Side-chain swaps in an antibody Fv designed against a valyl-tRNA synthetase tRNA-binding arm

The target was a valyl-tRNA synthetase tRNA-binding arm domain-containing protein from the Terrabacteria group.

Target sequence: MLFMDRAELERELDRLKEELEDIKLERYFMLEKTSIHVPGHLRNKYDKEIGKIENRIEKVETELSLLL

Starting Fv, with heavy chain (HC) and light chain (LC) each numbered sequentially: VH: EVQLVESGGGLVQPGGSLRLSCAASGFTKPLRKMHWVRQAPGKGLEWVAYIDTRFGDTSYADSVKGRFTISADTSKNTAYLQMNSLRAEDTAVYYCARDEFLRGVYAIFPYWGQGTLVTVSS VL: DIQMTQSPSSLSASVGDRVTITCRASQSTNADVAWYQQKPGKAPKLLIYSDSILESGVPSRFSGSRSGTDFTLTISSLQPEDFATYYCQQQDPYRWTFGQGTKVEIK

Co-folded model of the target and the binder:
Amino acid sequence: MLFMDRAELERELDRLKEELEDIKLERYFMLEKTSIHVPGHLRNKYDKEIGKIENRIEKVETELSLLL
Amino acid sequence: EVQLVESGGGLVQPGGSLRLSCAASGFTKPLRKMHWVRQAPGKGLEWVAYIDTRFGDTSYADSVKGRFTISADTSKNTAYLQMNSLRAEDTAVYYCARDEFLRGVYAIFPYWGQGTLVTVSS
Amino acid sequence: DIQMTQSPSSLSASVGDRVTITCRASQSTNADVAWYQQKPGKAPKLLIYSDSILESGVPSRFSGSRSGTDFTLTISSLQPEDFATYYCQQQDPYRWTFGQGTKVEIK
């Protein structure tokens, strides 16, 4: 199995940060922008998905810090 | 080139069933949010159903609730509309549409299929 | 529920005319509106989203605006290819409601 090099990790981090910004904006549209009251369980689903992306970012940042 | 292609339309008797398919190709992002929109002959557009494949979240127009089921197979980039207990008023061209994110705005339909005709007639 | 009522249901116009189509929400809404053009036998084509943002490749003669519950599509100088039916759509999750359409015909 090949390890990701610094350039690959940096590209993955950029992709994840963009994905995080996109899903946060989607959450705003789906939960807050709408004029219709949306079920509360959808908020939990978005927050869980956001947390998964945040955890992946933290992992990639840790891997980058180990490459010195 | 990005493309949505509907199939499965045809002539069916009242009370019958059909299953429509919407195959997506050429998109770089996976299938996430898809809609069915129908148009009766000479009439306007009517939103029918929605699915978010990430959450299993679905919603239906009142006119089809309990009779139609939207589903998806993300491994095939395909959405489906199972239509049961069909009525004459379900006669329409059925479009699939991809709910997309454009320039920081969400919940818009920039991509549509060409439609598939469903005729419910005795 | 919020209904979207378009006016007029049809209009006749000449090339070069300024055309205005209005879509009215039945009650106050924070939801955005999109506009679609549809020609016979074809799928709808997105023109405008978020009330006023032009989709890529849409001519600048198309514009959209909002005032309270009234949403407006304007064609500043009608061209031959603009004869079509136009639909507004409320972009409100779970309530993706379309207006009934406005047919723009050649005079």

All structures and binding changes described here were predicted by computation, not observed in experiments.

Mutant 1. LC A31G, in CDR-L1, left predicted binding unchanged. Neither alanine nor glycine made a lasting contact with the target, although LC D92 lost its hydrogen bond to target T34. The starting design remained the parent.

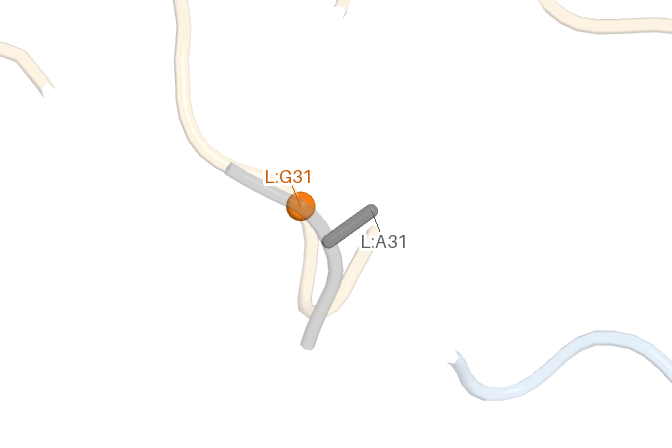
LC A31G is shown with no target residue close enough to draw; close-ups show old side chains in gray, new ones in orange and target residues in blue. Here and below, any dashes link polar atoms that lie close in one sampled model; the text goes by what most predictions agree on, which may be fewer bonds.

Mutant 2. HC F109K, in CDR-H3, improved predicted binding. Neither side chain engaged the target, so the effect was probably indirect. Salt bridges formed from HC D57 to target K45 and from HC R103 to target E18, and HC R103 also settled against target E21. HC F55 and LC N30 gave up some contacts. This mutant became the parent.

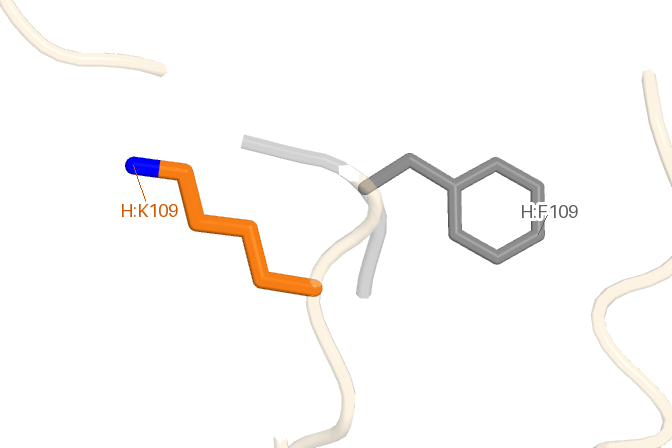
HC F109K is shown, with no target residue within drawing range.

Mutant 3. With HC D57Y and HC F101G together, predicted binding was unchanged. In CDR-H2, the tyrosine gave up the salt bridge to target K45 and only grazed target I36. In CDR-H3, glycine removed the ring that had covered target L25, E26 and F29. New contacts from HC F55, LC D92 and LC Y94 may have compensated. The parent was kept.

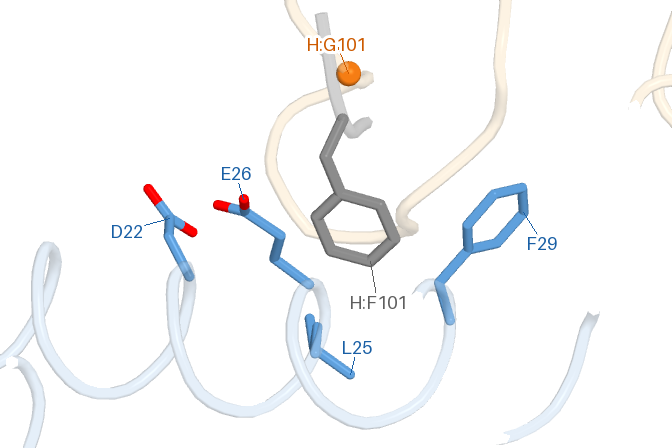
HC F101G is shown with target D22, L25, E26 and F29.

Mutant 4. HC D57E reduced predicted binding and was discarded. Glutamate preserved the salt bridge to target K45 but not the aspartate's close packing against it. Elsewhere, HC R32 lost a salt bridge to target E19, and HC K33 a hydrogen bond to target Y46. Since the preceding mutant had tolerated losing this charge altogether, the local contacts did not fully explain the result.

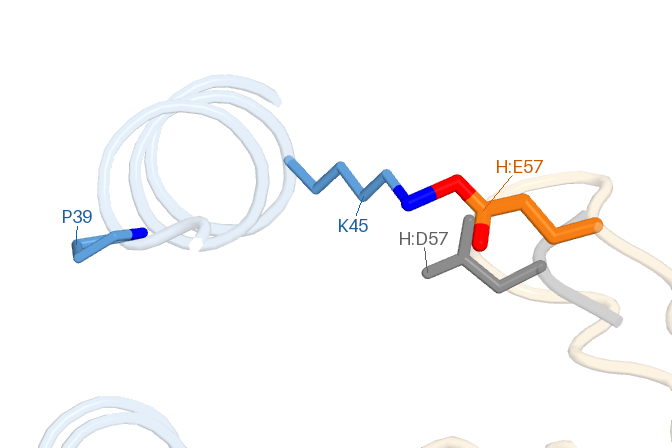
HC D57E is shown with target P39 and K45.

Mutant 5. Combining HC Y106P with LC D32I reduced predicted binding. The CDR-H3 tyrosine had lain across target L25, Y28 and F29, hydrogen bonding to target E32 and the F29 backbone; proline retained only the packing against F29. In CDR-L1, isoleucine could not replace the aspartate's salt bridge to target K33. Either loss could have been responsible, and neither swap was kept.

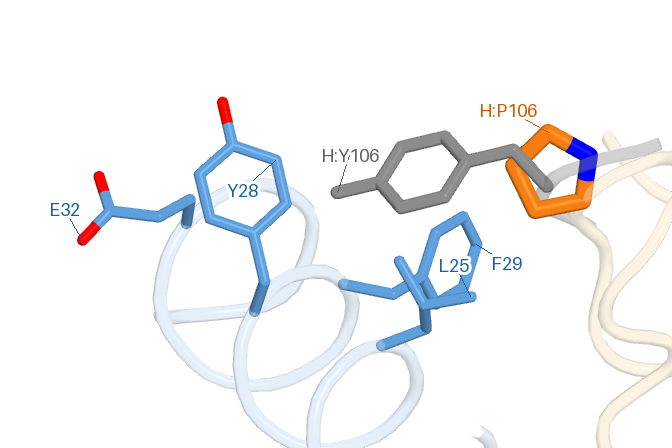
HC Y106P is shown with target L25, Y28, F29 and E32.

Mutant 6. Predicted binding was unchanged by LC S28L. This CDR-L1 position stayed clear of the target with either side chain, so the added hydrophobic bulk apparently had nothing to cover. The parent stood.

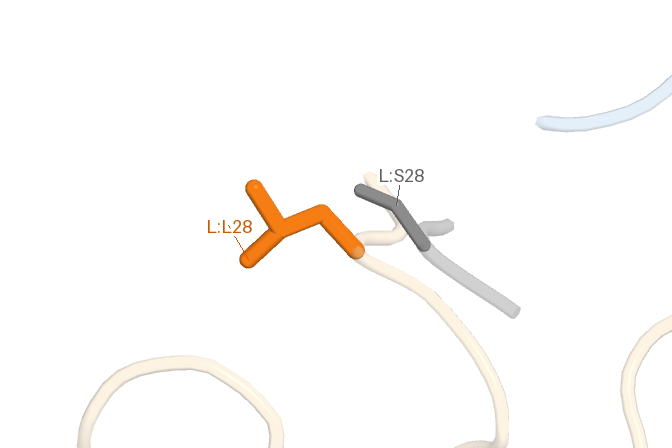
LC S28L is shown, with no target residue near enough to include.

Mutant 7. LC Y94F, in CDR-L3, also left predicted binding unchanged. The parent's tyrosine only brushed target T34, whereas phenylalanine nestled against target M30, T34 and L42. LC D92 regained its hydrogen bond to target T34, but HC R32 lost its salt bridge to target E19. The hydroxyl appeared dispensable, though the swap was not adopted.

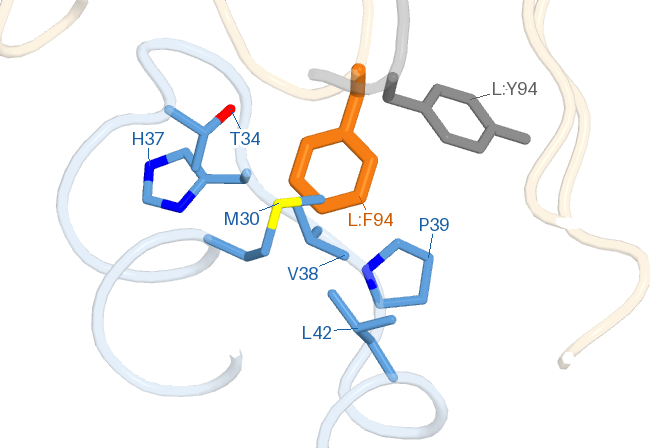
LC Y94F is shown with target M30, T34, H37, V38, P39 and L42.

Mutant 8. For LC A31T, predicted binding was about the same. Alanine lay at the fringe of target K33, and threonine extended this glancing contact to target S35. LC N30 recovered a backbone hydrogen bond to target K33 without evident benefit. The parent was retained.

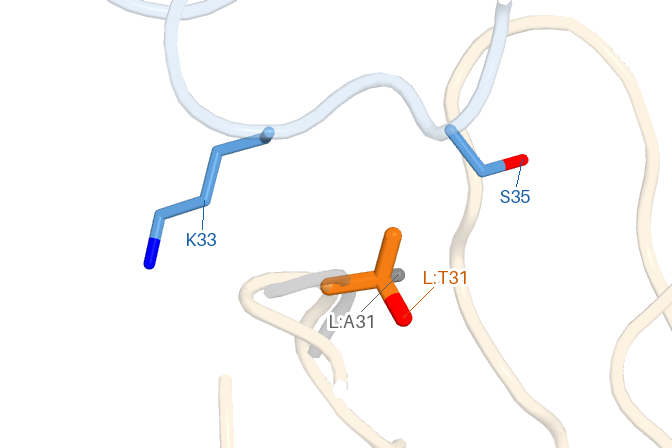
LC A31T is shown with target K33 and S35.

Mutant 9. HC D52N, in CDR-H2, improved predicted binding. The aspartate had placed a negative charge beside target E26. Asparagine, similar in size but neutral, hydrogen bonded to that glutamate instead, and HC R54 gained packing against target I23, E26 and Y46. Relief of the repulsion probably outweighed the lost salt bridges from HC R32 to target E19 and from HC K33 to target E26. This mutant became the parent.

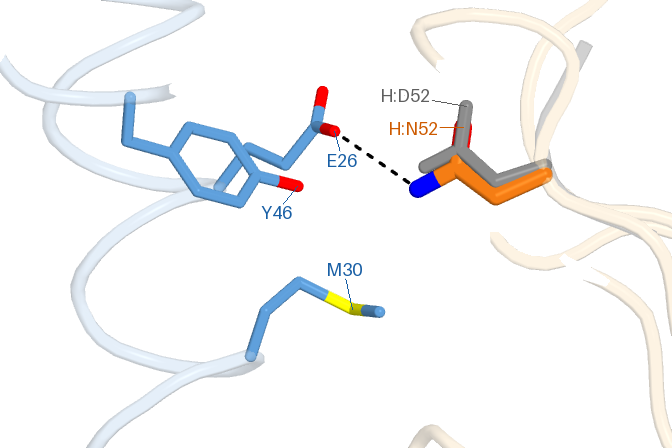
HC D52N is shown with target E26, M30 and Y46, the old binder overlaid on the new pose.

Mutant 10. Predicted binding improved with HC K33I and LC Y94M together. In CDR-H1, the lysine had been left resting against target M30 without a salt bridge, and isoleucine made that contact without a charge. In CDR-L3, methionine kept the packing against target M30, T34 and I36, but lost target V38, L42 and a hydrogen bond to the M30 backbone. HC Y50 also closed onto target M30, and HC D57 re-formed its salt bridge, while HC N52 lost its hydrogen bond to target E26. A more nonpolar setting for M30 may have helped, but the swaps were not separated. Both entered the parent.

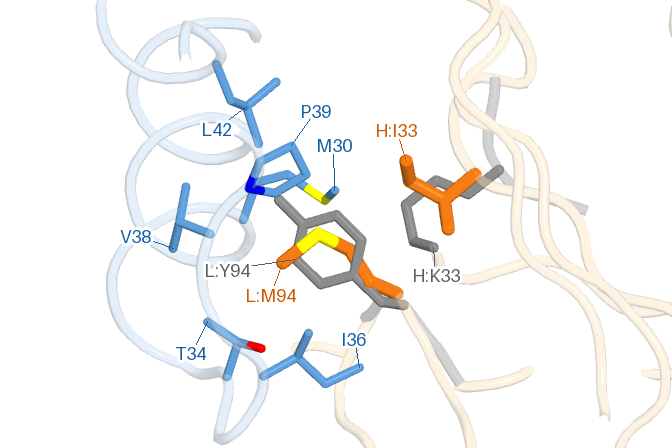
LC Y94M and HC K33I are shown with target M30, T34, I36, V38, P39 and L42.

Mutant 11. HC I108V, in CDR-H3, left predicted binding unchanged. Both branched side chains sat against target F29, suggesting that the smaller one sufficed. The parent kept isoleucine.

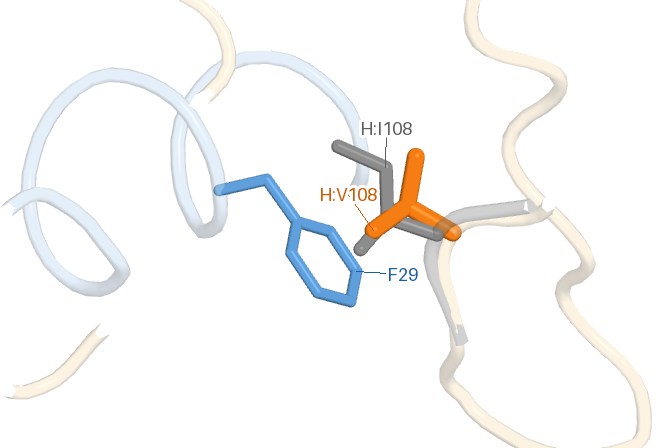
HC I108V is shown with target F29.

Mutant 12. HC F55L paired with LC D92E reduced predicted binding. The CDR-H2 phenylalanine had spanned target L42, K45, Y46 and E49, whereas leucine reached only K45 and Y46. In CDR-L3, glutamate held target T34 and the S35 backbone and added packing against target I36, but lost the hydrogen bond to the S35 side chain. HC I33 and HC D57 also lost contacts, though HC N52 and HC R54 gained some. Poorer fit at either site was plausible, and both swaps were dropped.

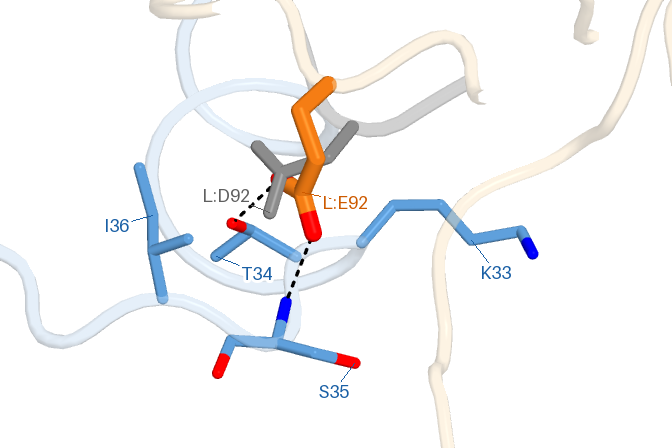
LC D92E is shown with target K33, T34, S35 and I36.

Mutant 13. With LC N30L, in CDR-L1, predicted binding held level. Leucine lost the asparagine's hydrogen bond to the target E32 backbone, but the main-chain bond to target K33 survived. The side chain seemed to contribute little, and the parent stayed in place.

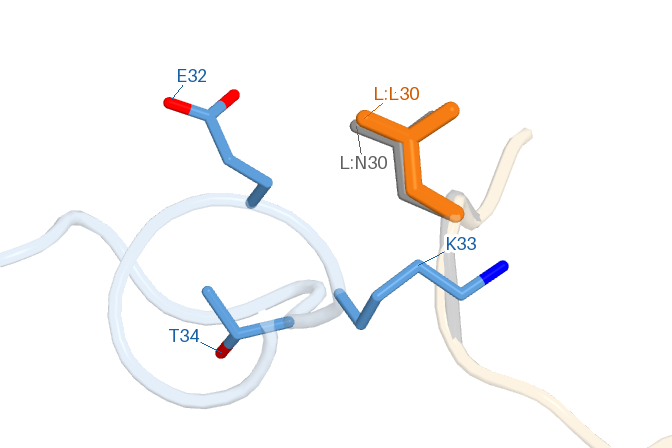
LC N30L is shown with target E32, K33 and T34.

Mutant 14. HC Y50Q, in CDR-H2, left predicted binding unchanged. Glutamine only skimmed target M30, where the ring had rested, and LC M94 drew away from target T34. These contacts appeared to be secondary. The swap was not carried forward.

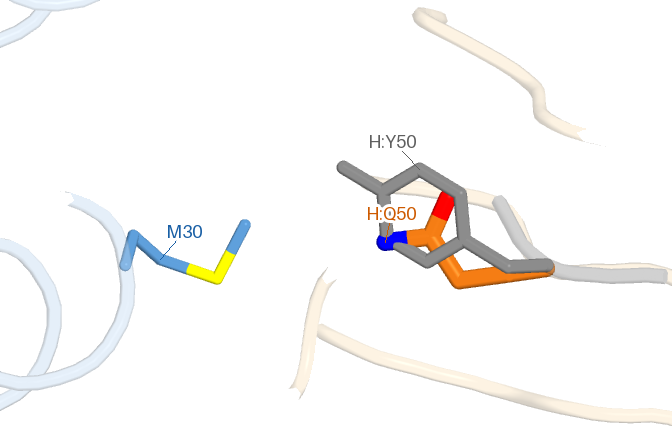
HC Y50Q is shown with target M30.

Mutant 15. HC N52D with LC A31L reduced predicted binding. The asparagine, by then hydrogen bonded to target Y46, gave way to a negative charge near target E26. Leucine pressed against target K33, T34 and S35, more extensively than alanine had, while LC Q90 lost its hydrogen bond to target S35. Renewed repulsion was a likely cause, in line with mutant 9, but a cost from the bulkier leucine could not be excluded. The parent was kept.

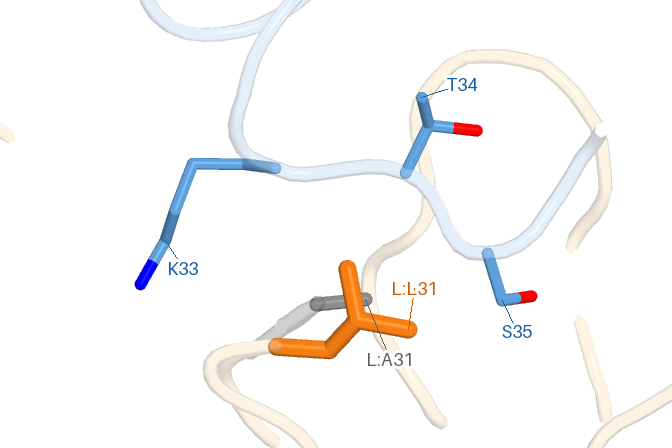
LC A31L is shown with target K33, T34 and S35.

The best design was mutant 10, carrying HC K33I, HC D52N, HC F109K and LC Y94M. Its predicted binding was greatly improved over the start, and its interface was modelled with confidence.

Final sequence: VH: EVQLVESGGGLVQPGGSLRLSCAASGFTKPLRIMHWVRQAPGKGLEWVAYINTRFGDTSYADSVKGRFTISADTSKNTAYLQMNSLRAEDTAVYYCARDEFLRGVYAIKPYWGQGTLVTVSS VL: DIQMTQSPSSLSASVGDRVTITCRASQSTNADVAWYQQKPGKAPKLLIYSDSILESGVPSRFSGSRSGTDFTLTISSLQPEDFATYYCQQQDPMRWTFGQGTKVEIK

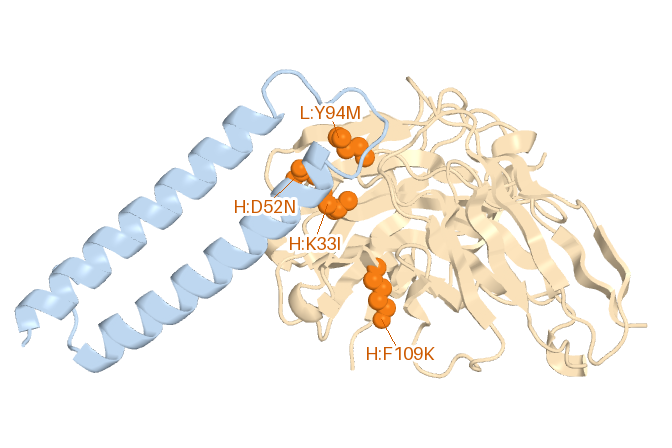
The final complex is shown with the target in pale blue, the binder in pale orange and side chains differing from the start as orange spheres.

Overall, the predictions favored a binder that met the target's acidic helix face (E18, D22 and E26) with basic residues at HC K29, R54 and R103, and with a neutral amide at HC 52. Nonpolar HC I33, LC P93 and LC M94 surrounded target M30. Aromatic HC F101 and Y106 covered the patch around target L25, and HC F55 covered that around target Y46, although none was tested alone and HC F101 was lost without net cost in one pair. Aspartates at LC 32, LC 92 and HC 57 served target K33, the T34–S35 loop segment and K45, respectively. Lysine was preferred to phenylalanine at HC 109, outside the contact surface.

The predictions argued against a negative charge beside target E26 and against glutamate at HC 57. Less certainly, they disfavored paired swaps that removed the ring at HC 55 or 106 along with an LC aspartate. Single swaps at LC 28, 30 and 31 and at HC 50 and 108 offered no predicted gain.